The starting design was a nanobody directed at large ribosomal subunit protein eL14 of Methanococcus maripaludis. All structures and binding effects described here were computed, and none was measured.

Target sequence: MAAIEVGRVCIKTLGREAGNTCVIVEVLDKNFVVIDGSVKRRRCNLKHVEPTDKKVDLEKAASTEEVKLALDAAGLL

Starting nanobody: QVQLVESGGGMVQPGGSLRLSCAASGFTFSTYVMSWVRRAPGKGPEWVSTIRQDAGRTSYADSVKGRFTISRDNAKNTLYLQMNSLKPEDTALYYCTALSETLENGTTIIRLYWGQGTQVTVSS

Folding the sequences together gives this model.
């Protein structure tokens, strides 16, 4: 099972941005994270993302631009 | 340790040309996807161009297509950006970046490395 952690690449599974690739940038508690990437940076319930087997090695306080550049360079859009 | 050192920036008039270089060390250069990213004054980073490991696949931002050419020399561990027909809006700090993907315990770890940047200024 892919761990829920900062840097984990996920697919958003619910809402208008469903299907979009995102990265966990902060773990808030057992149910909530902050995501960014091909989604607007926001708090998100873990039930609404599907973790992948990919992780971005993010520096602390990574900006939205850094997250998007890493995903784009990796071909993950 | 990964090191990326850009050079070749400078001041040039509109319509002029520059060639940027990025000397890479501390990793197996030929296995990395390489990119140029620029940051204009007061703006966030803008992707410019990417070249795949074998130099056979390149891509460019629409704003630079037809004017810029990315290339790499894997024998010299060097990335290049040939910039022609330069415009004032090309003024920026240009960064070399390298992307690695490593497999660690079933997880693909993606790391993006940056150089220090080289300044390009296009003005009359």
């Amino acid at each position: 099972m892919a761990a829920i952690e900062v840097g984990r690449v996920c697919i958003k599974t619910l809402g208008r941005e469903a299907g979009n690739t995102c990265v966990i940038v902060e773990v808030l508690d057992k149910n909530f994270v902050v995501i960014d990437g091909s989604v607007k940076r926001r708090r998100c319930n873990l039930k609404h993302v599907e973790p992948t087997d990919k992780k971005v090695d993010l520096e602390k306080a990574a900006s939205t631009e850094e997250v998007k550049l890493a995903l784009d360079a990796a071909g993950l859009l | 340790q990964v090191q990326l050192v850009e050079s070749g920036g400078g001041m040039v008039q509109p319509g002029g040309s520059l060639r940027l270089s990025c000397a890479a060390s501390g990793f197996t250069f030929s296995t990395y996807v390489m990119s140029w990213v620029r940051r204009a004054p007061g703006k966030g980073p803008e992707w410019v161009s990417t070249i795949r490991q074998d130099a056979g696949r390149t891509s460019y931002a629409d704003s630079v297509k037809g004017r810029f050419t990315i290339s790499r020399d894997n024998a010299k561990n060097t990335l290049y950006l040939q910039m022609n027909s330069l415009k004032p809006e090309d003024t920026a700090l240009y960064y070399c970046t390298a992307l690695s993907e490593t497999l660690e315990n079933g997880t693909t770890i993606i790391r993006l490395y940056w150089g220090q940047g080289t300044q390009v200024t296009v003005s009359s």

Numbering runs sequentially along each chain, and residues are the nanobody's unless assigned to the target. CDR3 lay along a target strand, with Thr108 and Ile110 forming backbone hydrogen bonds to target Asp53, Lys55 and Asp57. Ile109 rested on target Lys55, and Arg111 formed a salt bridge with target Asp57. On a neighbouring target helix, Leu99 covered target Ala73 and Ala74, while Leu112 and framework residues Val37, Pro45 and Trp114 gathered around target Leu69.

Round 1 tested Leu99Val/Gly106Asn/Leu112Val, changing both helix-facing leucines and a glycine that grazed target Asp53. Predicted affinity was essentially unchanged, and the starting design was retained. Val99 kept target Ala73, Val112 shifted to target Ala70, and Asn106 stayed marginal. New helix contacts from Val33, Thr97 and Glu101 brought no net benefit.

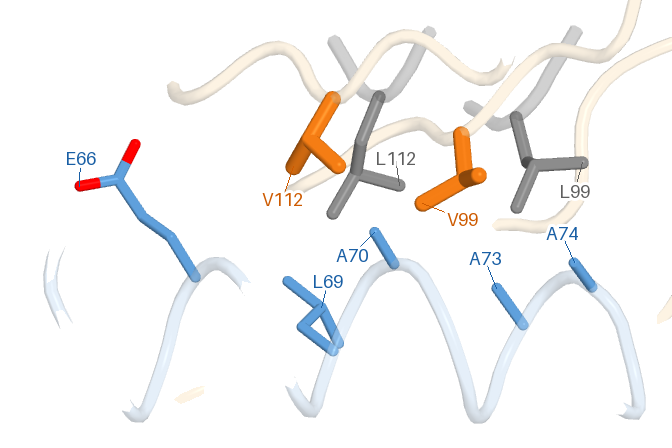
Leu99Val/Leu112Val is shown near target Leu69, Ala70 and Ala73, with old side chains gray, new ones orange and target residues blue. Throughout, dashed lines are the polar contacts of just the one model drawn; only those that persist from model to model count as bonds in the text.

Round 2 introduced Leu99Val alone, at the position covering target Ala73 and Ala74. Predicted affinity rose, and this became the working design. Val99 held only target Ala73, which Val33 of CDR1 now also reached. The shorter hydrophobic side chain may have let the helix settle closer.

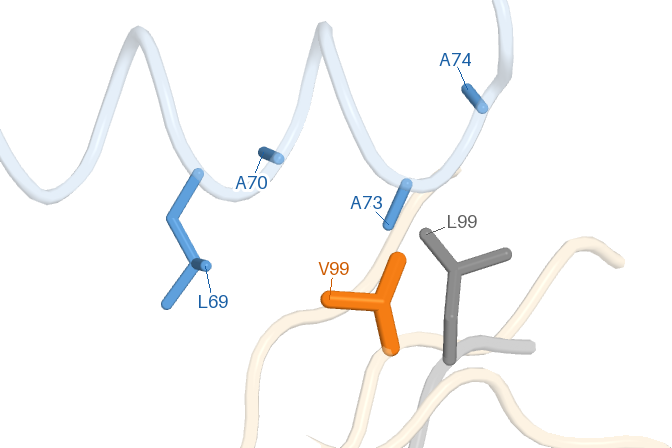
Leu99Val is shown beside target Ala73 and Ala74.

Round 3 combined Gly56Ser/Val99Ala/Thr107Glu/Thr108Asn. Gly56 had no lasting contact, Val99 met target Ala73, Thr107 brushed target Arg8, Asp53 and Lys55, and Thr108 paired with the strand. The variant merely matched the working design in silico. Asn108 preserved the backbone bonds, which need no particular side chain. Salt bridges from Glu107 to target Arg8 and from Arg52 to target Asp72 were perhaps offset by Ala99 scarcely reaching the helix.

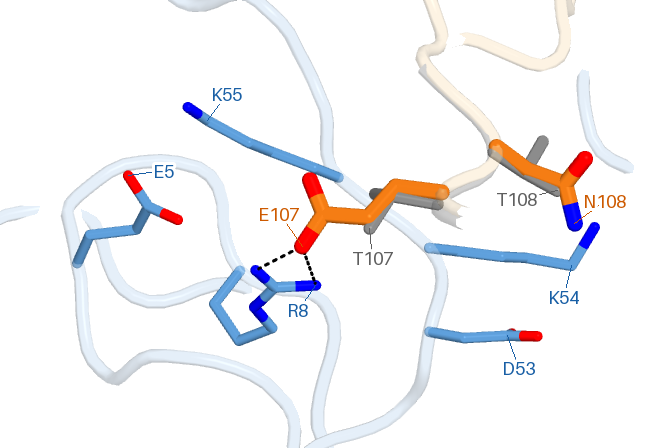
Thr107Glu/Thr108Asn is shown with target Glu5, Arg8 and Asp53 to Lys55.

Round 4 made Arg52Tyr/Arg111His/Leu112Ile. Arg52 of CDR2 had hydrogen-bonded to the backbone of target Asp72 and Ala73, Arg111 had paired with target Asp57, and Leu112 had lain against target Glu66 and Leu69. The variant was predicted to bind more weakly and was dropped. Tyr52 only skimmed target Asp72, Ile112 moved to target Ala70, and Ile109 lost target Lys55. His111 replaced the salt bridge with a hydrogen bond. These losses probably acted together.

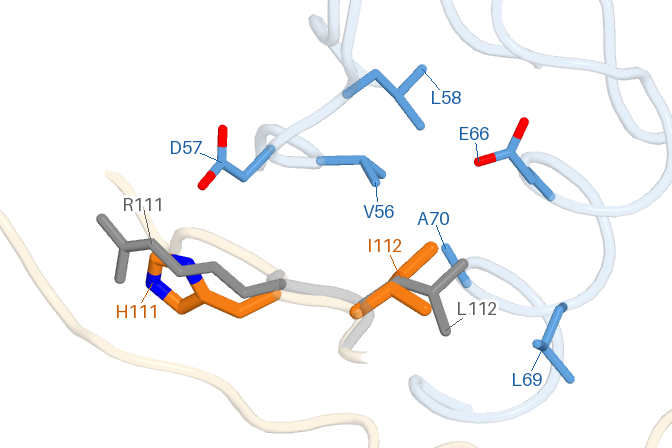
Arg111His/Leu112Ile is shown with target Asp57, Glu66, Leu69 and Ala70.

In round 5, Arg52Tyr/Asn105Ser/Leu112Ile altered the same helix contacts along with Asn105, which had no regular partner. Predicted affinity held level, leaving the working design in place. Neither Tyr52 nor Ser105 engaged the target, Ile112 again met target Ala70, and Val33 lost target Ala73. The contacts did not explain why these losses were tolerated.

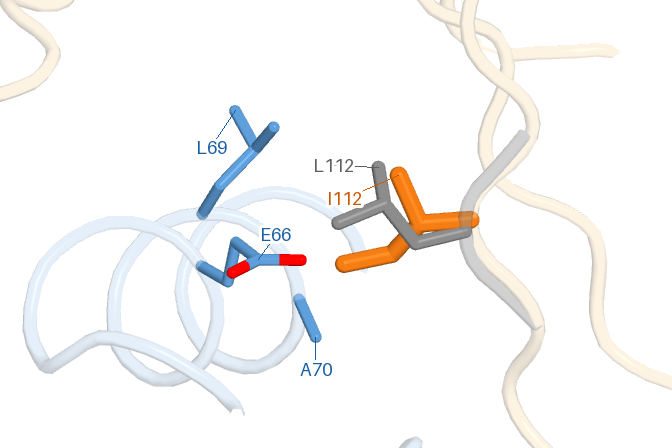
Leu112Ile is shown beside target Glu66, Leu69 and Ala70.

Round 6 tried Glu101Leu/Thr107Glu/Arg111His, replacing CDR3 residues that respectively lay on target Ala74, brushed target Arg8 and paired with target Asp57. The variant performed comparably in silico and was not kept. Leu101 maintained its contact, while His111 nearly left its partner. Salt bridges from Glu107 to target Arg8 and from Arg52 to target Asp72 may have compensated.

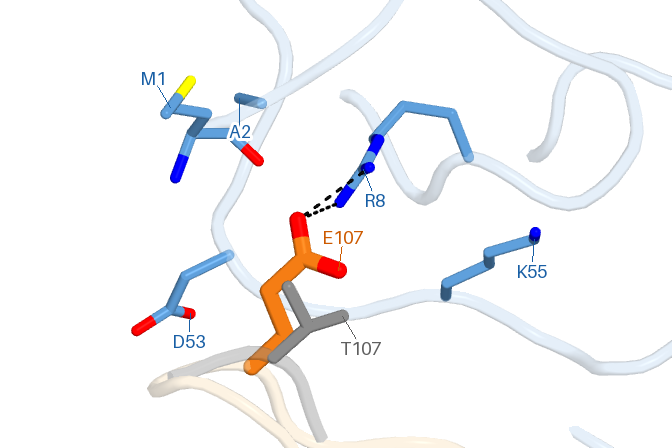
Thr107Glu is shown with target Arg8, Asp53 and Lys55.

Round 7 introduced Thr50Trp/Thr97Trp/Gly106Trp/Ile110Trp. Thr97 and, faintly, Thr50 had touched target Leu69, and Gly106 had grazed target Asp53. Ile110 had paired with the strand while nestling among target Val56, Ala70 and Ala74. Predicted affinity fell sharply, and the variant was discarded. The nanobody could no longer be placed reliably, plausibly because the bulky rings overfilled a close-fitting interface, though no single mutation could be blamed.

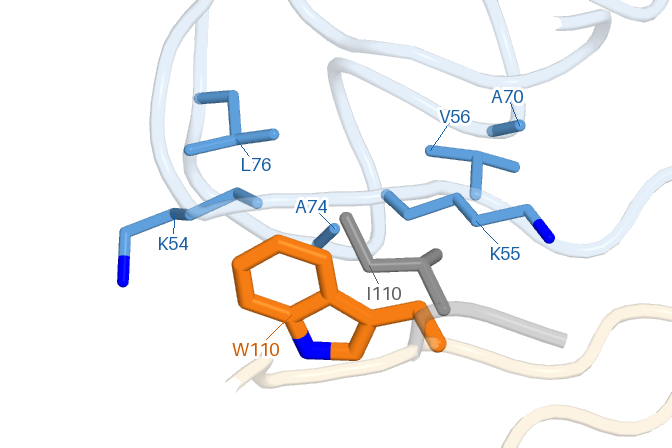
Ile110Trp is shown with target Val56, Ala70, Ala74 and Leu76.

Round 8 isolated Thr107Glu, at the threonine lightly touching target Arg8, Asp53 and Lys55. Predicted affinity hardly moved, so the working design stood. Glu107 formed a salt bridge with target Arg8 but also approached target Glu5, and attraction and repulsion may have cancelled.

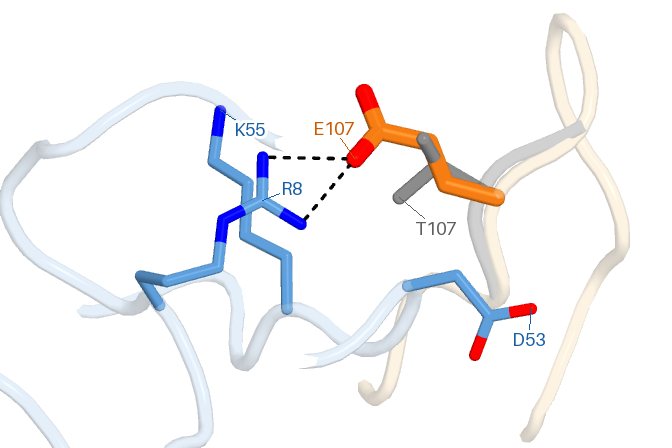
Thr107Glu is shown beside target Arg8, Asp53 and Lys55.

Round 9 tested Val99Ile/Thr108Glu/Ile109Glu, at residues resting on target Ala73, Lys54 and Lys55, respectively. It underperformed greatly in silico and was rejected. No dependable binding mode emerged. Despite the nearby lysines, adjacent glutamates may have disturbed strand pairing, since they favor strands less than threonine and isoleucine and could repel target Asp53 and Asp57. The effect of Val99Ile could not be separated.

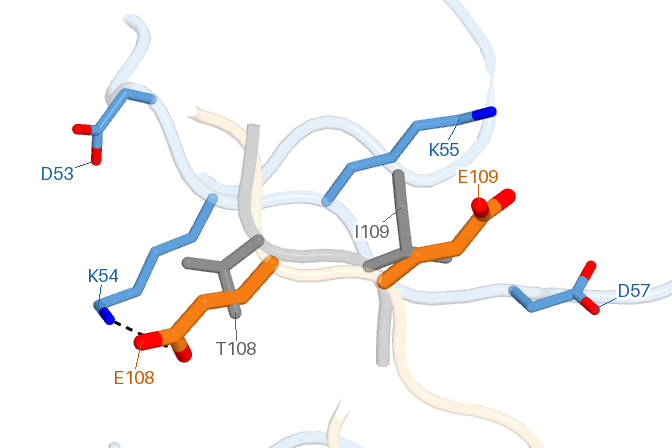
Thr108Glu/Ile109Glu is shown with target Asp53, Lys54, Lys55 and Asp57.

Round 10 made Val33Phe, where the CDR1 valine lay against target Ala73. Predicted affinity fell, and valine was retained. Phe33 made only glancing contact with that alanine, and Arg52 lost its hydrogen bond to it, although Trp47 gained target Leu69. The ring was probably too large to sit flush against the helix.

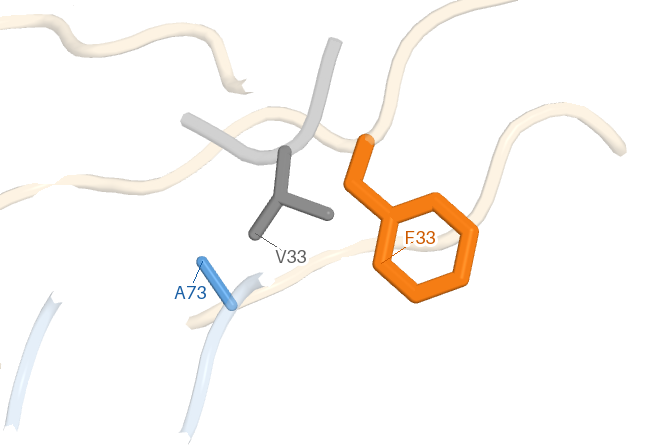
Val33Phe is shown beside target Ala73.

Round 11 combined Leu103Tyr/Thr107Glu/Arg111His. Leu103 had no persistent contact, Thr107 sat loosely by target Arg8, and Arg111 bridged to target Asp57. The variant was predicted to bind about as tightly as the working design and was set aside. Tyr103 stayed unengaged, and His111 made a hydrogen bond in place of the salt bridge. Charge pairing of Glu107 with target Arg8 and Arg52 with target Asp72 possibly balanced that exchange.

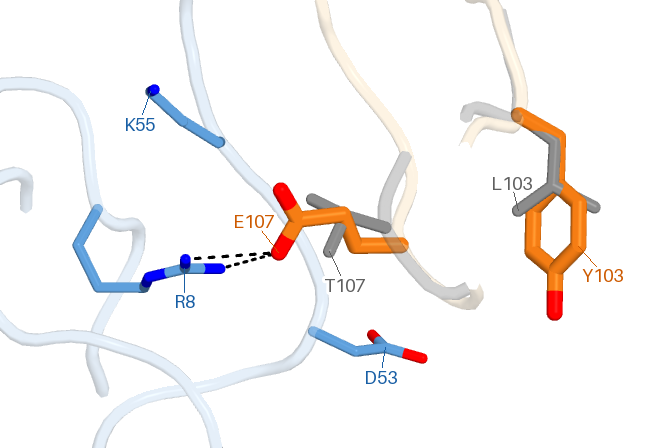
Leu103Tyr/Thr107Glu is shown with target Arg8, Asp53 and Lys55.

Round 12 tested Ser100Gly/Thr107Glu/Arg111His/Leu112Ile. Ser100 had no stable partner, Thr107 and Arg111 sat as before, and Leu112 touched target Glu66 and Leu69. The variant outperformed the working design in silico and replaced it. Ile112 now spanned target Val56, Glu66 and Ala70, and Val99 also reached target Ala70. Glu107 and Arg52 formed their salt bridges, while His111 only brushed target Asp57. Gly100 made no lasting contact, but its flexibility may have helped CDR3 seat between strand and helix. The gain could be credited only to the combination.

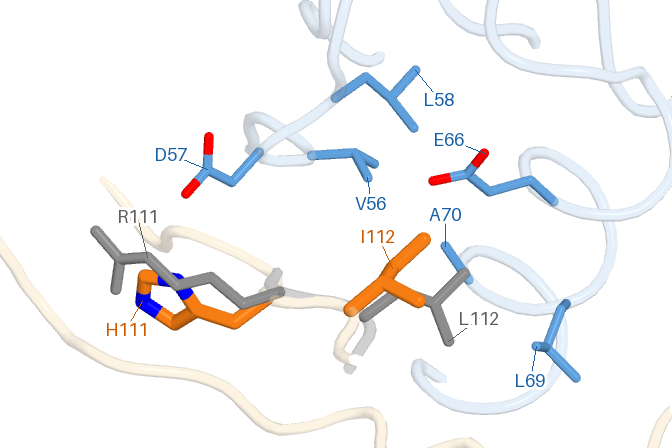
Arg111His/Leu112Ile is shown with target Val56, Asp57, Glu66 and Ala70.

Round 13 introduced Thr97Leu/Ile109Asn/Ile112Lys. Thr97 had met target Leu69, Ile109 had met target Lys55, and Ile112 had lain between strand and helix. The variant was predicted to bind far more weakly and was dropped. Its position on the target was too uncertain to assign contacts. Placing a charge in a largely nonpolar site and removing a strand-favoring isoleucine were plausible causes.

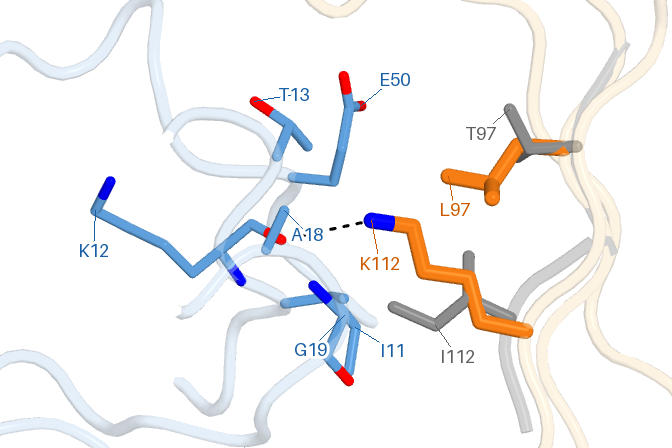
Thr97Leu/Ile112Lys is shown near target Ile11, Lys12, Thr13 and Glu50, with the old binder laid onto the new pose.

Round 14 made Glu107Asp, at the residue paired with target Arg8 and close to target Glu5. Predicted affinity fell, so glutamate stayed. Asp107 kept both interactions, but Arg52 lost its bonds to target Asp72, and Trp47 lost a backbone hydrogen bond to target Glu65. The shorter side chain may have held its salt bridge by shifting the nanobody on the helix.

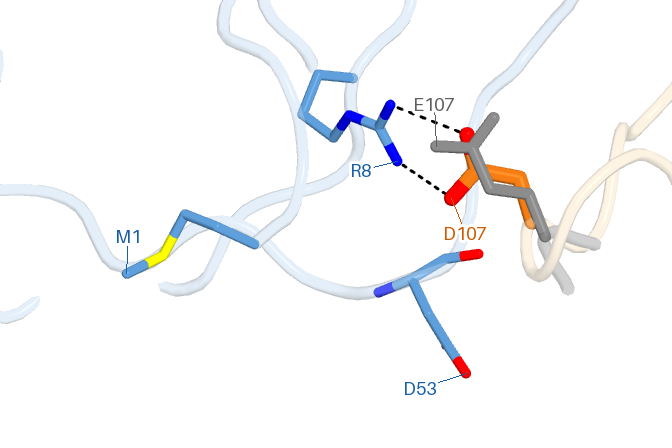
Glu107Asp is shown with target Met1, Arg8 and Asp53.

Round 15 tested Arg52Tyr/Ala55Pro/Glu101Leu. Arg52 had bonded to target Asp72 and Ala73, Ala55 of CDR2 had no steady partner, and Glu101 grazed target Ala74. Predicted affinity rose, and the mutations were kept. Tyr52 lay against target Asp72 and hydrogen-bonded to it, Leu101 settled on target Ala74, and Pro55 remained unengaged. Trp47 and Ile110 gained helix contacts as Thr97 and Val99 lost some. A better nonpolar match at position 101 and a stiffer CDR2 may have contributed, though neither was tested alone.

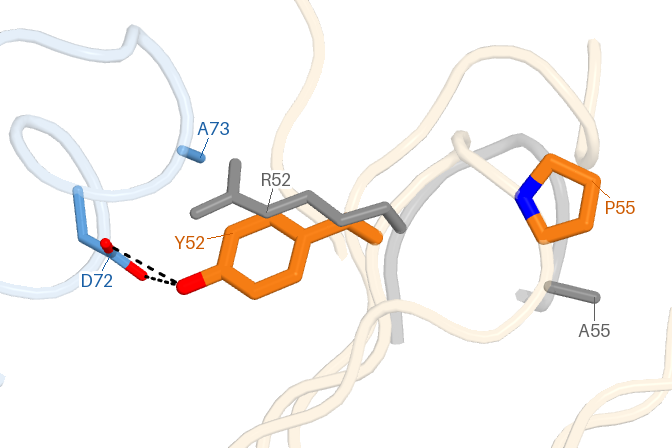
Arg52Tyr/Ala55Pro is shown with target Asp72 and Ala73.

The best design overall carried Arg52Tyr/Ala55Pro/Leu99Val/Ser100Gly/Glu101Leu/Thr107Glu/Arg111His/Leu112Ile. It was predicted to bind far more tightly than the starting nanobody, with a well-defined modelled interface.

Final sequence: QVQLVESGGGMVQPGGSLRLSCAASGFTFSTYVMSWVRRAPGKGPEWVSTIYQDPGRTSYADSVKGRFTISRDNAKNTLYLQMNSLKPEDTALYYCTAVGLTLENGETIIHIYWGQGTQVTVSS

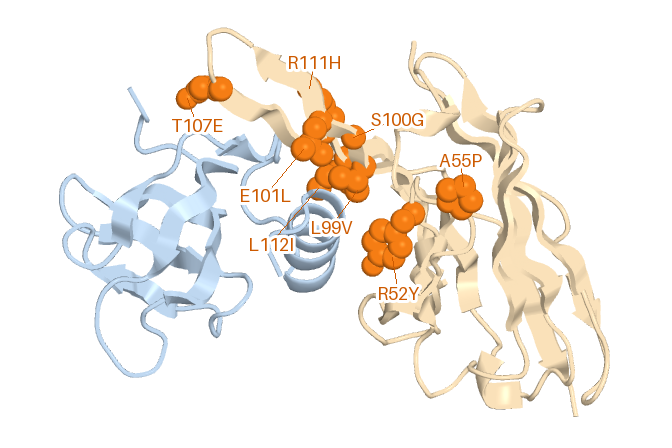
The final complex is shown with the target pale blue, the nanobody pale orange and side chains differing from the start as orange spheres.

The predictions favored a binder that paired with the target strand through the backbone of positions 108 and 110, with isoleucines at 109, 110 and 112 supplying nonpolar contact. The target's alanine-rich helix suited compact valines at 33 and 99, and Leu99Val was the only mutation to raise predicted affinity alone. Framework Pro45, Trp47 and Trp114 covered target Glu65, Glu66 and Leu69. Tyr52, Pro55, Gly100, Leu101, His111 and Ile112 were favored only within combinations. Opposite target Arg8, glutamate at 107 was preferred to aspartate, although its salt bridge alone brought no predicted gain. The predictions argued against phenylalanine at 33 and, most strongly, against combinations that crowded the interface with tryptophans or put charged or polar side chains at 109 and 112.